A binder at this site on PhnH, a phosphonate C-P lyase system protein from Alphaproteobacteria, faced a mixed surface: greasy side chains and prolines lay among charged groups that are costly to strip of water.

Target sequence: MTQTVGIRPGFSDPVMGAQRSFRAVLDAMSRPGVIRSTSTGNPPPVPLSEATAAICLGLVDHDTPLWLAPAFDRPEVTAFLRFHCGCAIIDRPADAAFAITTGADLPPLGDFALGDDAYPEHSTTVIVQVDGLGTDGGLTLSGPGIETTHRLTVEGVRAGLWDDWAANRELFPRGVDLILVHGAKLAALPRTVAVDTPKED

Starting nanobody: EVQLVESGGGVVQPGGSLRLSCAASGSPFYIVGNYWYRQAAGIERELIATIYFDGSTYYVDSVKGRFTISRDNSENTMYLQMNSLRAEDTGLYYCAALVMRRLSIQLYWGQGTLVTVSS

The predicted pose of the binder on its target:
């Protein structure tokens, strides 16, 4: 017997919601590491965060295949995303335009679509749900879109991510971009950004 | 593919003015940031002016008050108005654009335009 999965509502403002979420992502990409906020105005299916749902509903569509880490491969989540985004949910990270994962379960970045020199935009944007985002140190960011340096605290990422990120940056113009998410907060790490971790004396 | 073409460089006396242009062309894209860099002989390129997607601007101290960055989105063209030019402003001026396609971020550079401030 098949149970009916209830579909949670999308944007509370169906006219302007997608535009506001696109603007939040665009602003975050233009100033990497600066924390922005977006939500749909309605609670998303667990374990999607408010910002993840808003990003997906604003930006994911039938032309952008979506890969989900196992924690997100639940009937409530997949039904919600298929209904509101109209996207294909796919098995292979290497075919994804978008991916949703946690900081703890983030695959090696090389597992995603990296693009090529002619079409570097044929790459994955990885939405990473982390345990915290803040401004009180931790990482030092530099590169295009950052005046000098910018400080960002990211909690709840797997060991080796920042080494993996350094390798990703060396692939330029290829590589992936990250959107780090916590609740309704987001911060972007485009492939052009250098991340420097604190050193111990 | 996005191409950036600078123009407006030349020779000018100290105290004079120049207006540099940077025209962007190519497949559909969003420009999320525009930059002017300057390179004096023997020195690495330095960022001197920024205009962000939201229209906000940033200038390094050495050009603040003298240079103005602006953008005409209808023509995908960025400008640098340079007033009260000094000998130390001599150098190769590059435009750069941070471009987003399908959330993928790329950095493109122009070829550079020479500005010479001769005393």
């Amino acid at each position: 017997m098949t149970q009916t999965v209830g579909i949670r509502p999308g944007f509370s403002d169906p006219v302007m919601g997608a535009q506001r979420s696109f603007r939040a992502v665009l602003d975050a990409m233009s100033r990497p590491g600066v924390i922005r906020s977006t939500s749909t105005g309605n609670p998303p299916p667990v374990p999607l965060s408010e910002a993840t749902a808003a990003i997906c509903l604003g930006l994911v569509d039938h032309d952008t295949p979506l890969w989900l880490a196992p924690a997100f491969d639940r009937p409530e989540v997949t039904a919600f995303l298929r209904f509101h985004c109209g996207c294909a949910i796919i098995d292979r990270p290497a075919d994804a335009a978008f991916a949703i994962t946690t900081g703890a379960d983030l695959p090696p970045l090389g597992d995603f679509a990296l693009g090529d020199d002619a079409y570097p935009e044929h790459s994955t944007t990885v939405i990473v749900q982390v345990d915290g985002l803040g401004t009180d140190g931790g990482l030092t960011l530099s590169g295009p879109g950052i005046e000098t340096t910018h400080r960002l605290t990211v909690e709840g990422v797997r060991a080796g991510l920042w080494d993996d990120w350094a390798a990703n940056r060396e692939l330029f113009p290829r590589g992936v971009d990250l959107i780090l998410v916590h609740g309704a907060k987001l911060a972007a790490l485009p492939r052009t950004v250098a991340v420097d971790t604190p050193k111990e004396d | 593919e996005v191409q950036l073409v600078e123009s407006g460089g030349g020779v000018v006396q100290p105290g004079g003015s120049l207006r540099l242009s940077c025209a962007a062309s190519g497949s559909p894209f969003y420009i999320v940031g525009n930059y002017w860099y300057r390179q004096a002989a023997g020195i690495e390129r330095e960022l001197i002016a920024t205009i962000y997607f939201d229209g906000s601007t940033y200038y390094v101290d050495s050009v603040k008050g003298r240079f103005t960055i602006s953008r005409d989105n209808s023509e995908n063209t960025m400008y640098l108005q340079m007033n009260s030019l000094r000998a130390e402003d001599t150098g190769l001026y590059y435009c750069a654009a941070l471009v987003m396609r399908r959330l993928s971020i790329q950095l493109y550079w122009g070829q550079g335009t020479l500005v010479t401030v001769s005393s």

Every structure and binding effect described here was computed, and however reasonable they look, none was measured. Numbering runs sequentially along each chain, not by an antibody scheme.

## Y30M and I105D

Pairing Y30M in CDR1 with I105D in CDR3 gave far lower predicted affinity than the start. Binder Y30 had rested on target F22, and I105 on target M29 and P190. The mutant could not be placed reliably. Burying a carboxylate among nonpolar groups was a plausible cost, though neither swap was tried alone.

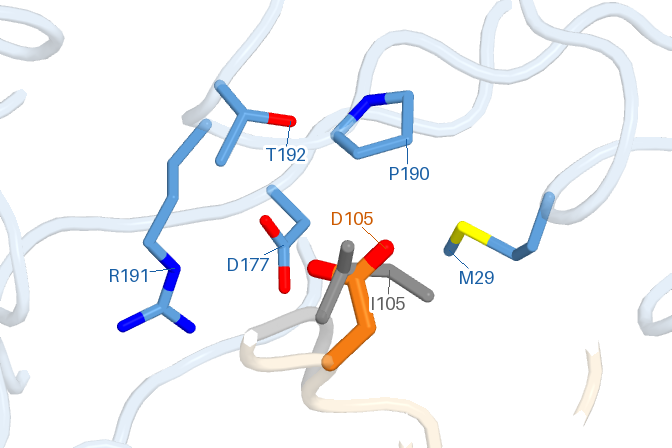
I105D near target M29, D177 and P190, with the old side chain gray, the new one orange and target residues blue. Here and below, any dashes link polar atoms that lie close in one sampled model; the text goes by what most predictions agree on, which may be fewer bonds.

## L107F

With L107F in CDR3, computed binding went up, making this the running best. Leucine had touched target P144, whereas phenylalanine also reached F172. That aromatic contact may have outweighed the packing that binder L103 lost against target V25 and T125.

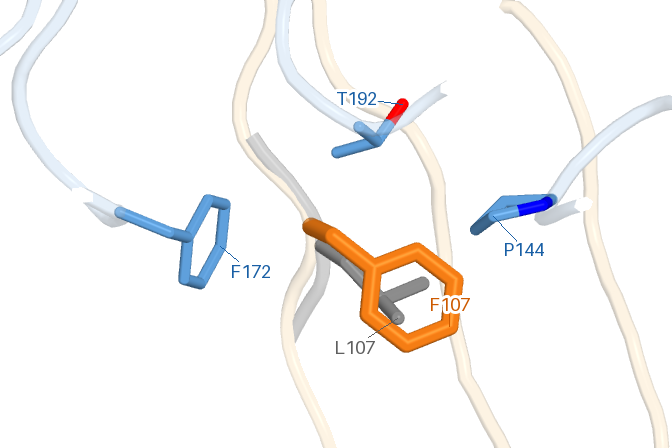
L107F beside target P144 and F172.

## Q106V

The CDR3 mutant Q106V was predicted to bind worse. Glutamine had lain against target P120 and hydrogen-bonded to the P173 backbone. Short, branched valine probably lacked the reach, but no dependable model of the complex emerged to confirm this.

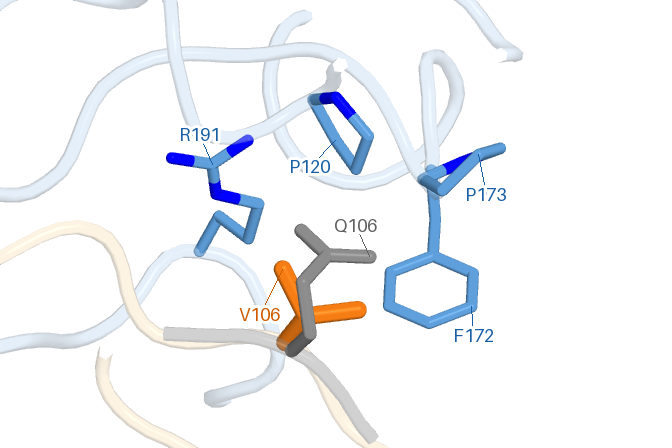
Q106V near target P120 and P173.

## Y58A

Y58A in CDR2 lowered predicted affinity. The tyrosine had covered target E147, which alanine only grazed, and binder Y52 lost its hydrogen bond to that glutamate. The ring seemed to support its neighbour's interaction.

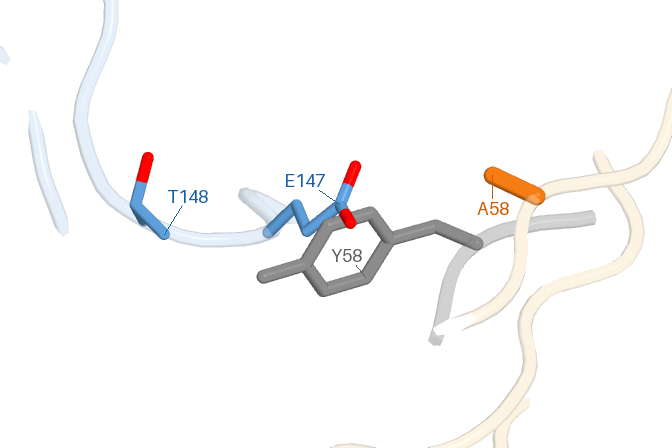
Y58A beside target E147 and T148.

## F107K

Computed binding went down with F107K in CDR3. Lysine still met target P144 but lost F172, suggesting that this nonpolar patch preferred an uncharged partner. A new contact between binder R102 and target H122 did not compensate.

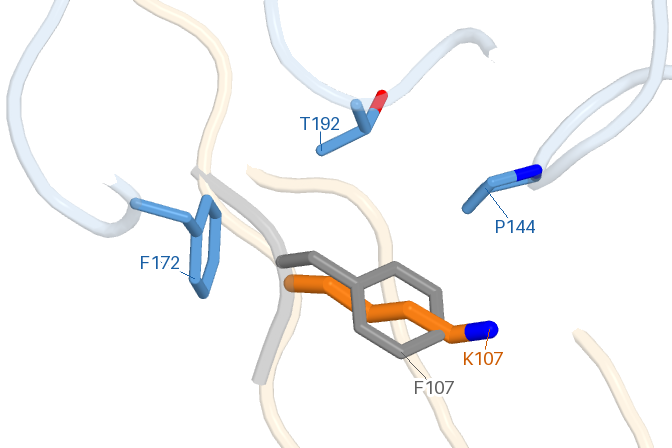
F107K near target P144 and F172.

## V32L and L103H

V32L in CDR1 and L103H in CDR3 together raised predicted affinity greatly, and both entered the running best. Like valine, binder L32 packed against target S30 and bonded to it through the backbone, but it also reached L26 and M29 on that helix. Binder H103 kept target F98, traded L59 for A97, and hydrogen-bonded to T125 through backbone and side chain. Fuller packing, new polar pairing or both could have explained the gain.

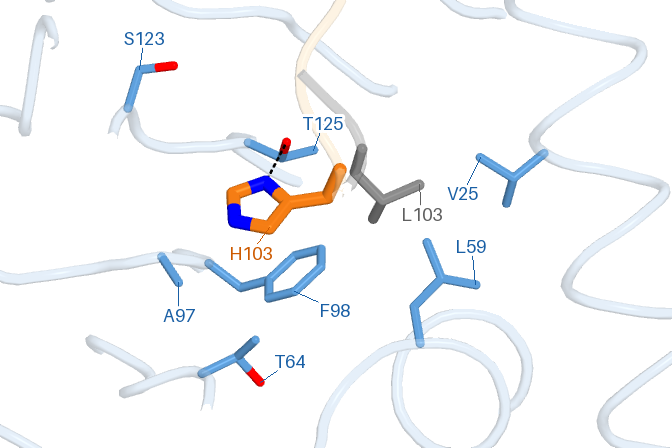
L103H among target L59, A97, F98 and T125.

## Y52D

The CDR2 swap Y52D was predicted to bind far worse. Tyrosine had spanned target R31 and E147, hydrogen-bonding to the latter. The mutant had no convincing placement; presumably aspartate gave up the ring's packing while bringing negative charge toward E147.

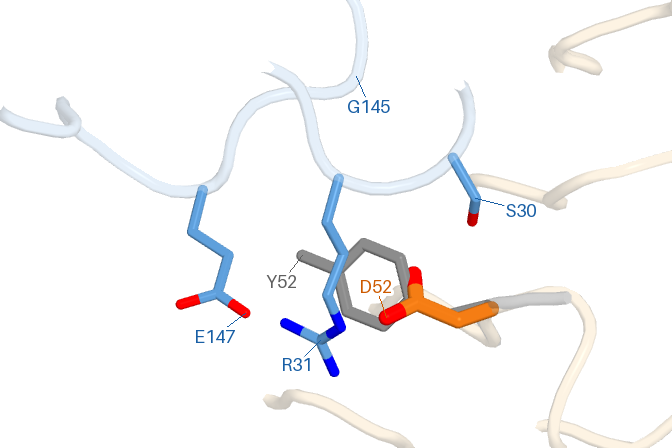
Y52D laid onto the earlier design's pose, near target R31 and E147.

## R101I

Predicted affinity was higher with R101I in CDR3, and the swap was carried forward. Arginine had formed a salt bridge with target E121; isoleucine merely packed there, and binder E1 now sat near that like charge. These contacts did not explain the gain, although exposed salt bridges often contribute little.

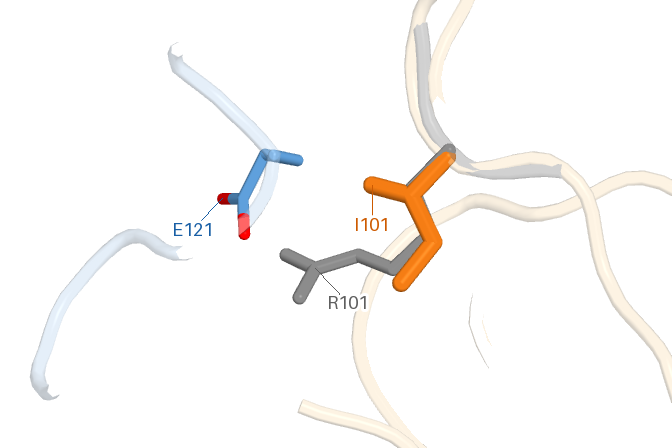
R101I beside target E121.

## L32Y and S56W

Combining L32Y in CDR1 with S56W in CDR2 sent computed binding sharply down. Binder L32 had fitted against target L26, M29 and S30, while binder S56 had hydrogen-bonded to target R31. Either bulky ring might have crowded the interface, but without a trustworthy structure that remained a guess.

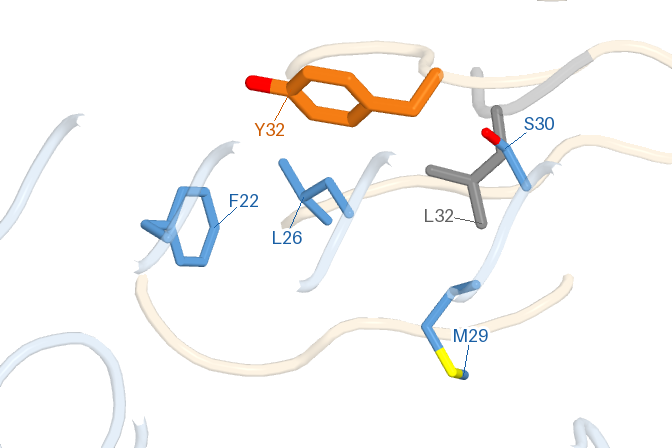
L32Y near target L26, M29 and S30.

## Q106N

Q106N in CDR3 was predicted to bind worse. Asparagine retained contact with target P120 but lost the hydrogen bond to the P173 backbone. It offered the same amide on a shorter stem, so reach again looked important.

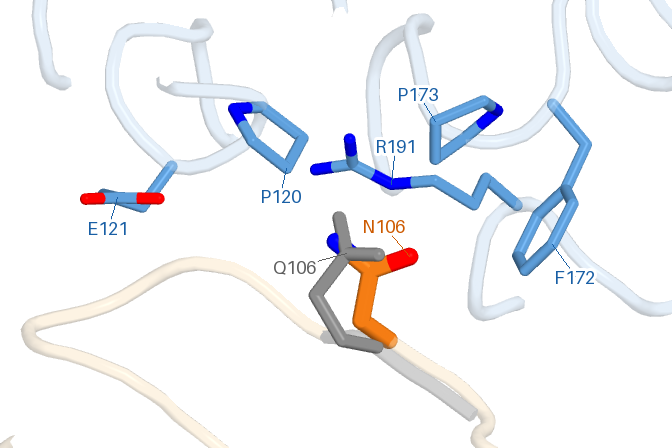
Q106N beside target P120 and P173.

## L32S and M100L

For L32S in CDR1 with M100L in CDR3, predicted affinity was far lower. Serine kept leucine's neighbours but lost the backbone hydrogen bond to target S30, while binder L100 added target F22 and M29 to methionine's L26 contact. Hydrogen bonds from CDR3 to target E121, T125 and R191 also disappeared. Thinner hydrophobic cover at position 32 was a likely cause, though the swaps were not separated.

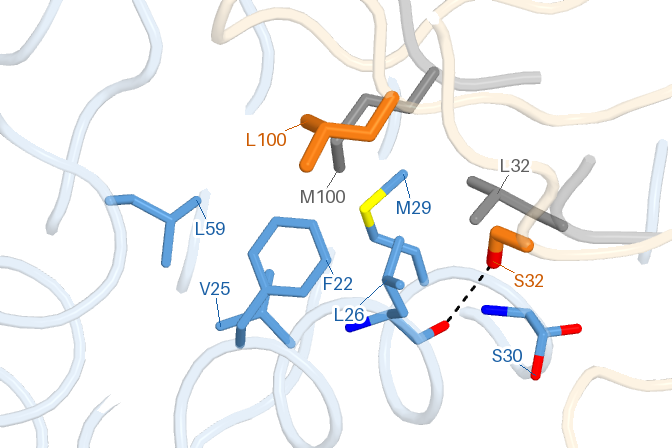
L32S and M100L near target F22, L26, M29 and S30.

## Y52D, F53D and I105N

Computed binding fell steeply when Y52D and F53D in CDR2 joined I105N in CDR3. Binder F53 had covered target R23, L26 and D27, and binder I105 had nestled against target M29, D177 and P190. No reliable arrangement was found for the mutant. Since Y52D alone had been very damaging, this said little about the other swaps.

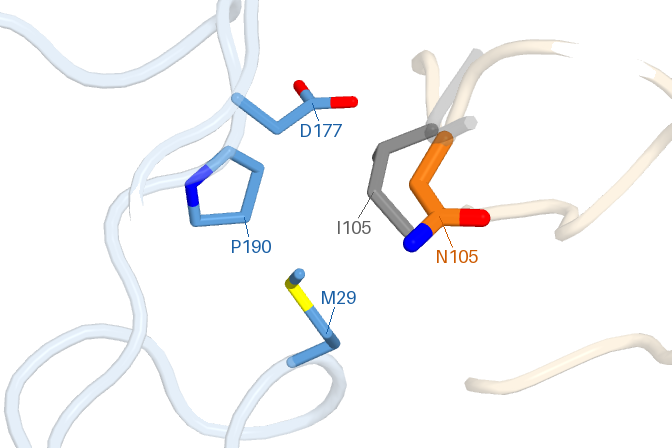
I105N laid onto the earlier design's pose, near target M29, D177 and P190.

## F107L

The CDR3 reversion F107L left predicted affinity essentially unchanged, so the running best kept phenylalanine. Unlike in the starting design, leucine now reached target F172 as well as P144, just as the ring did. Covering that patch apparently mattered more than aromaticity.

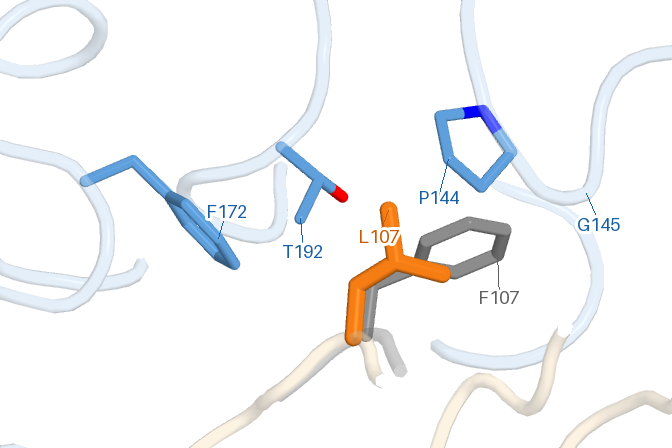
F107L beside target P144 and F172.

## F53W, M100L and Q106L

The mutant carrying F53W in CDR2 with M100L and Q106L in CDR3 was predicted to bind better and became the running best. Binder W53 preserved the packing on target R23, L26 and D27, gaining a hydrogen bond to D27 while losing a backbone bond to S30. Binder position 100 shifted from target L26 to M29. Binder L106 kept target P120 and added R191 without bonding to P173, so that bond was dispensable here. No single swap could be credited.

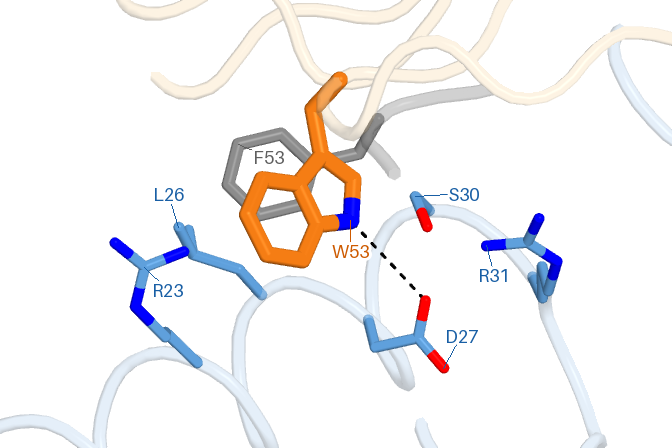
F53W against target R23, L26 and D27.

## Y58D, H103F and I105T

With Y58D in CDR2 plus H103F and I105T in CDR3, computed binding went down. Binder D58 no longer held target E147, and binder Y52 lost its bond there, echoing Y58A. Binder F103 exchanged target A97 for F22 and L59, while binder T105 added a side-chain hydrogen bond to target D177. The losses around E147 offered a plausible explanation, though not an isolated one.

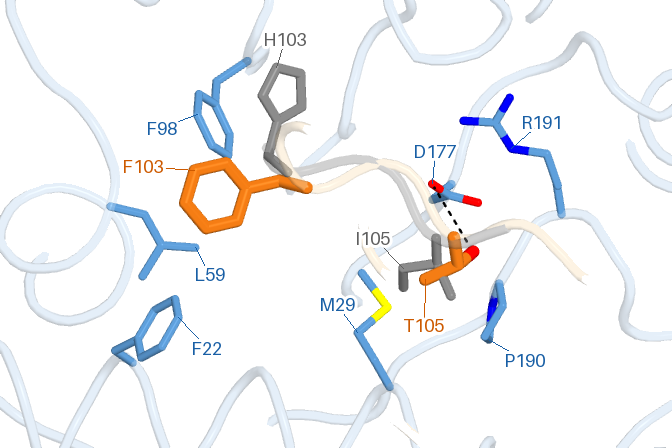
H103F and I105T among target F22, L59, F98 and D177.

## What the predictions favored

The overall best design carried V32L, F53W, M100L, R101I, L103H, Q106L and L107F, and was predicted to bind far better than the start.

Final sequence: EVQLVESGGGVVQPGGSLRLSCAASGSPFYILGNYWYRQAAGIERELIATIYWDGSTYYVDSVKGRFTISRDNSENTMYLQMNSLRAEDTGLYYCAALVLIRHSILFYWGQGTLVTVSS

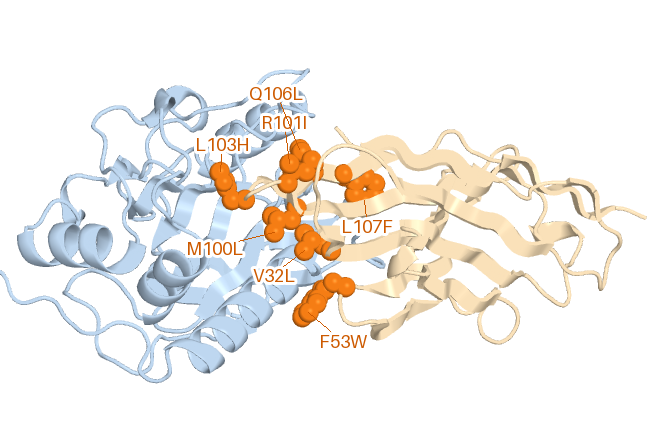
The final complex, with the target pale blue, the binder pale orange and side chains that differ from the start as orange spheres.

The predictions favored well-fitted hydrophobic cover on the target helix around L26 and M29: leucine at binder position 32, an aromatic at 53, and nonpolar chains at 100 and 105. Histidine suited binder position 103, beside target F98 and T125. All these preferences came from combined swaps.

Single swaps gave firmer support to tyrosines at binder positions 52 and 58 against target E147, isoleucine over arginine at 101, and phenylalanine or, depending on context, leucine at 107. Position 106 appeared to need the reach of glutamine or leucine.

The changes to avoid were acids facing target E147, loss of either tyrosine ring there, lysine at binder position 107 and shorter side chains at 106. More tentatively, the predictions also disfavored serine or tyrosine at 32 and polar residues at 105.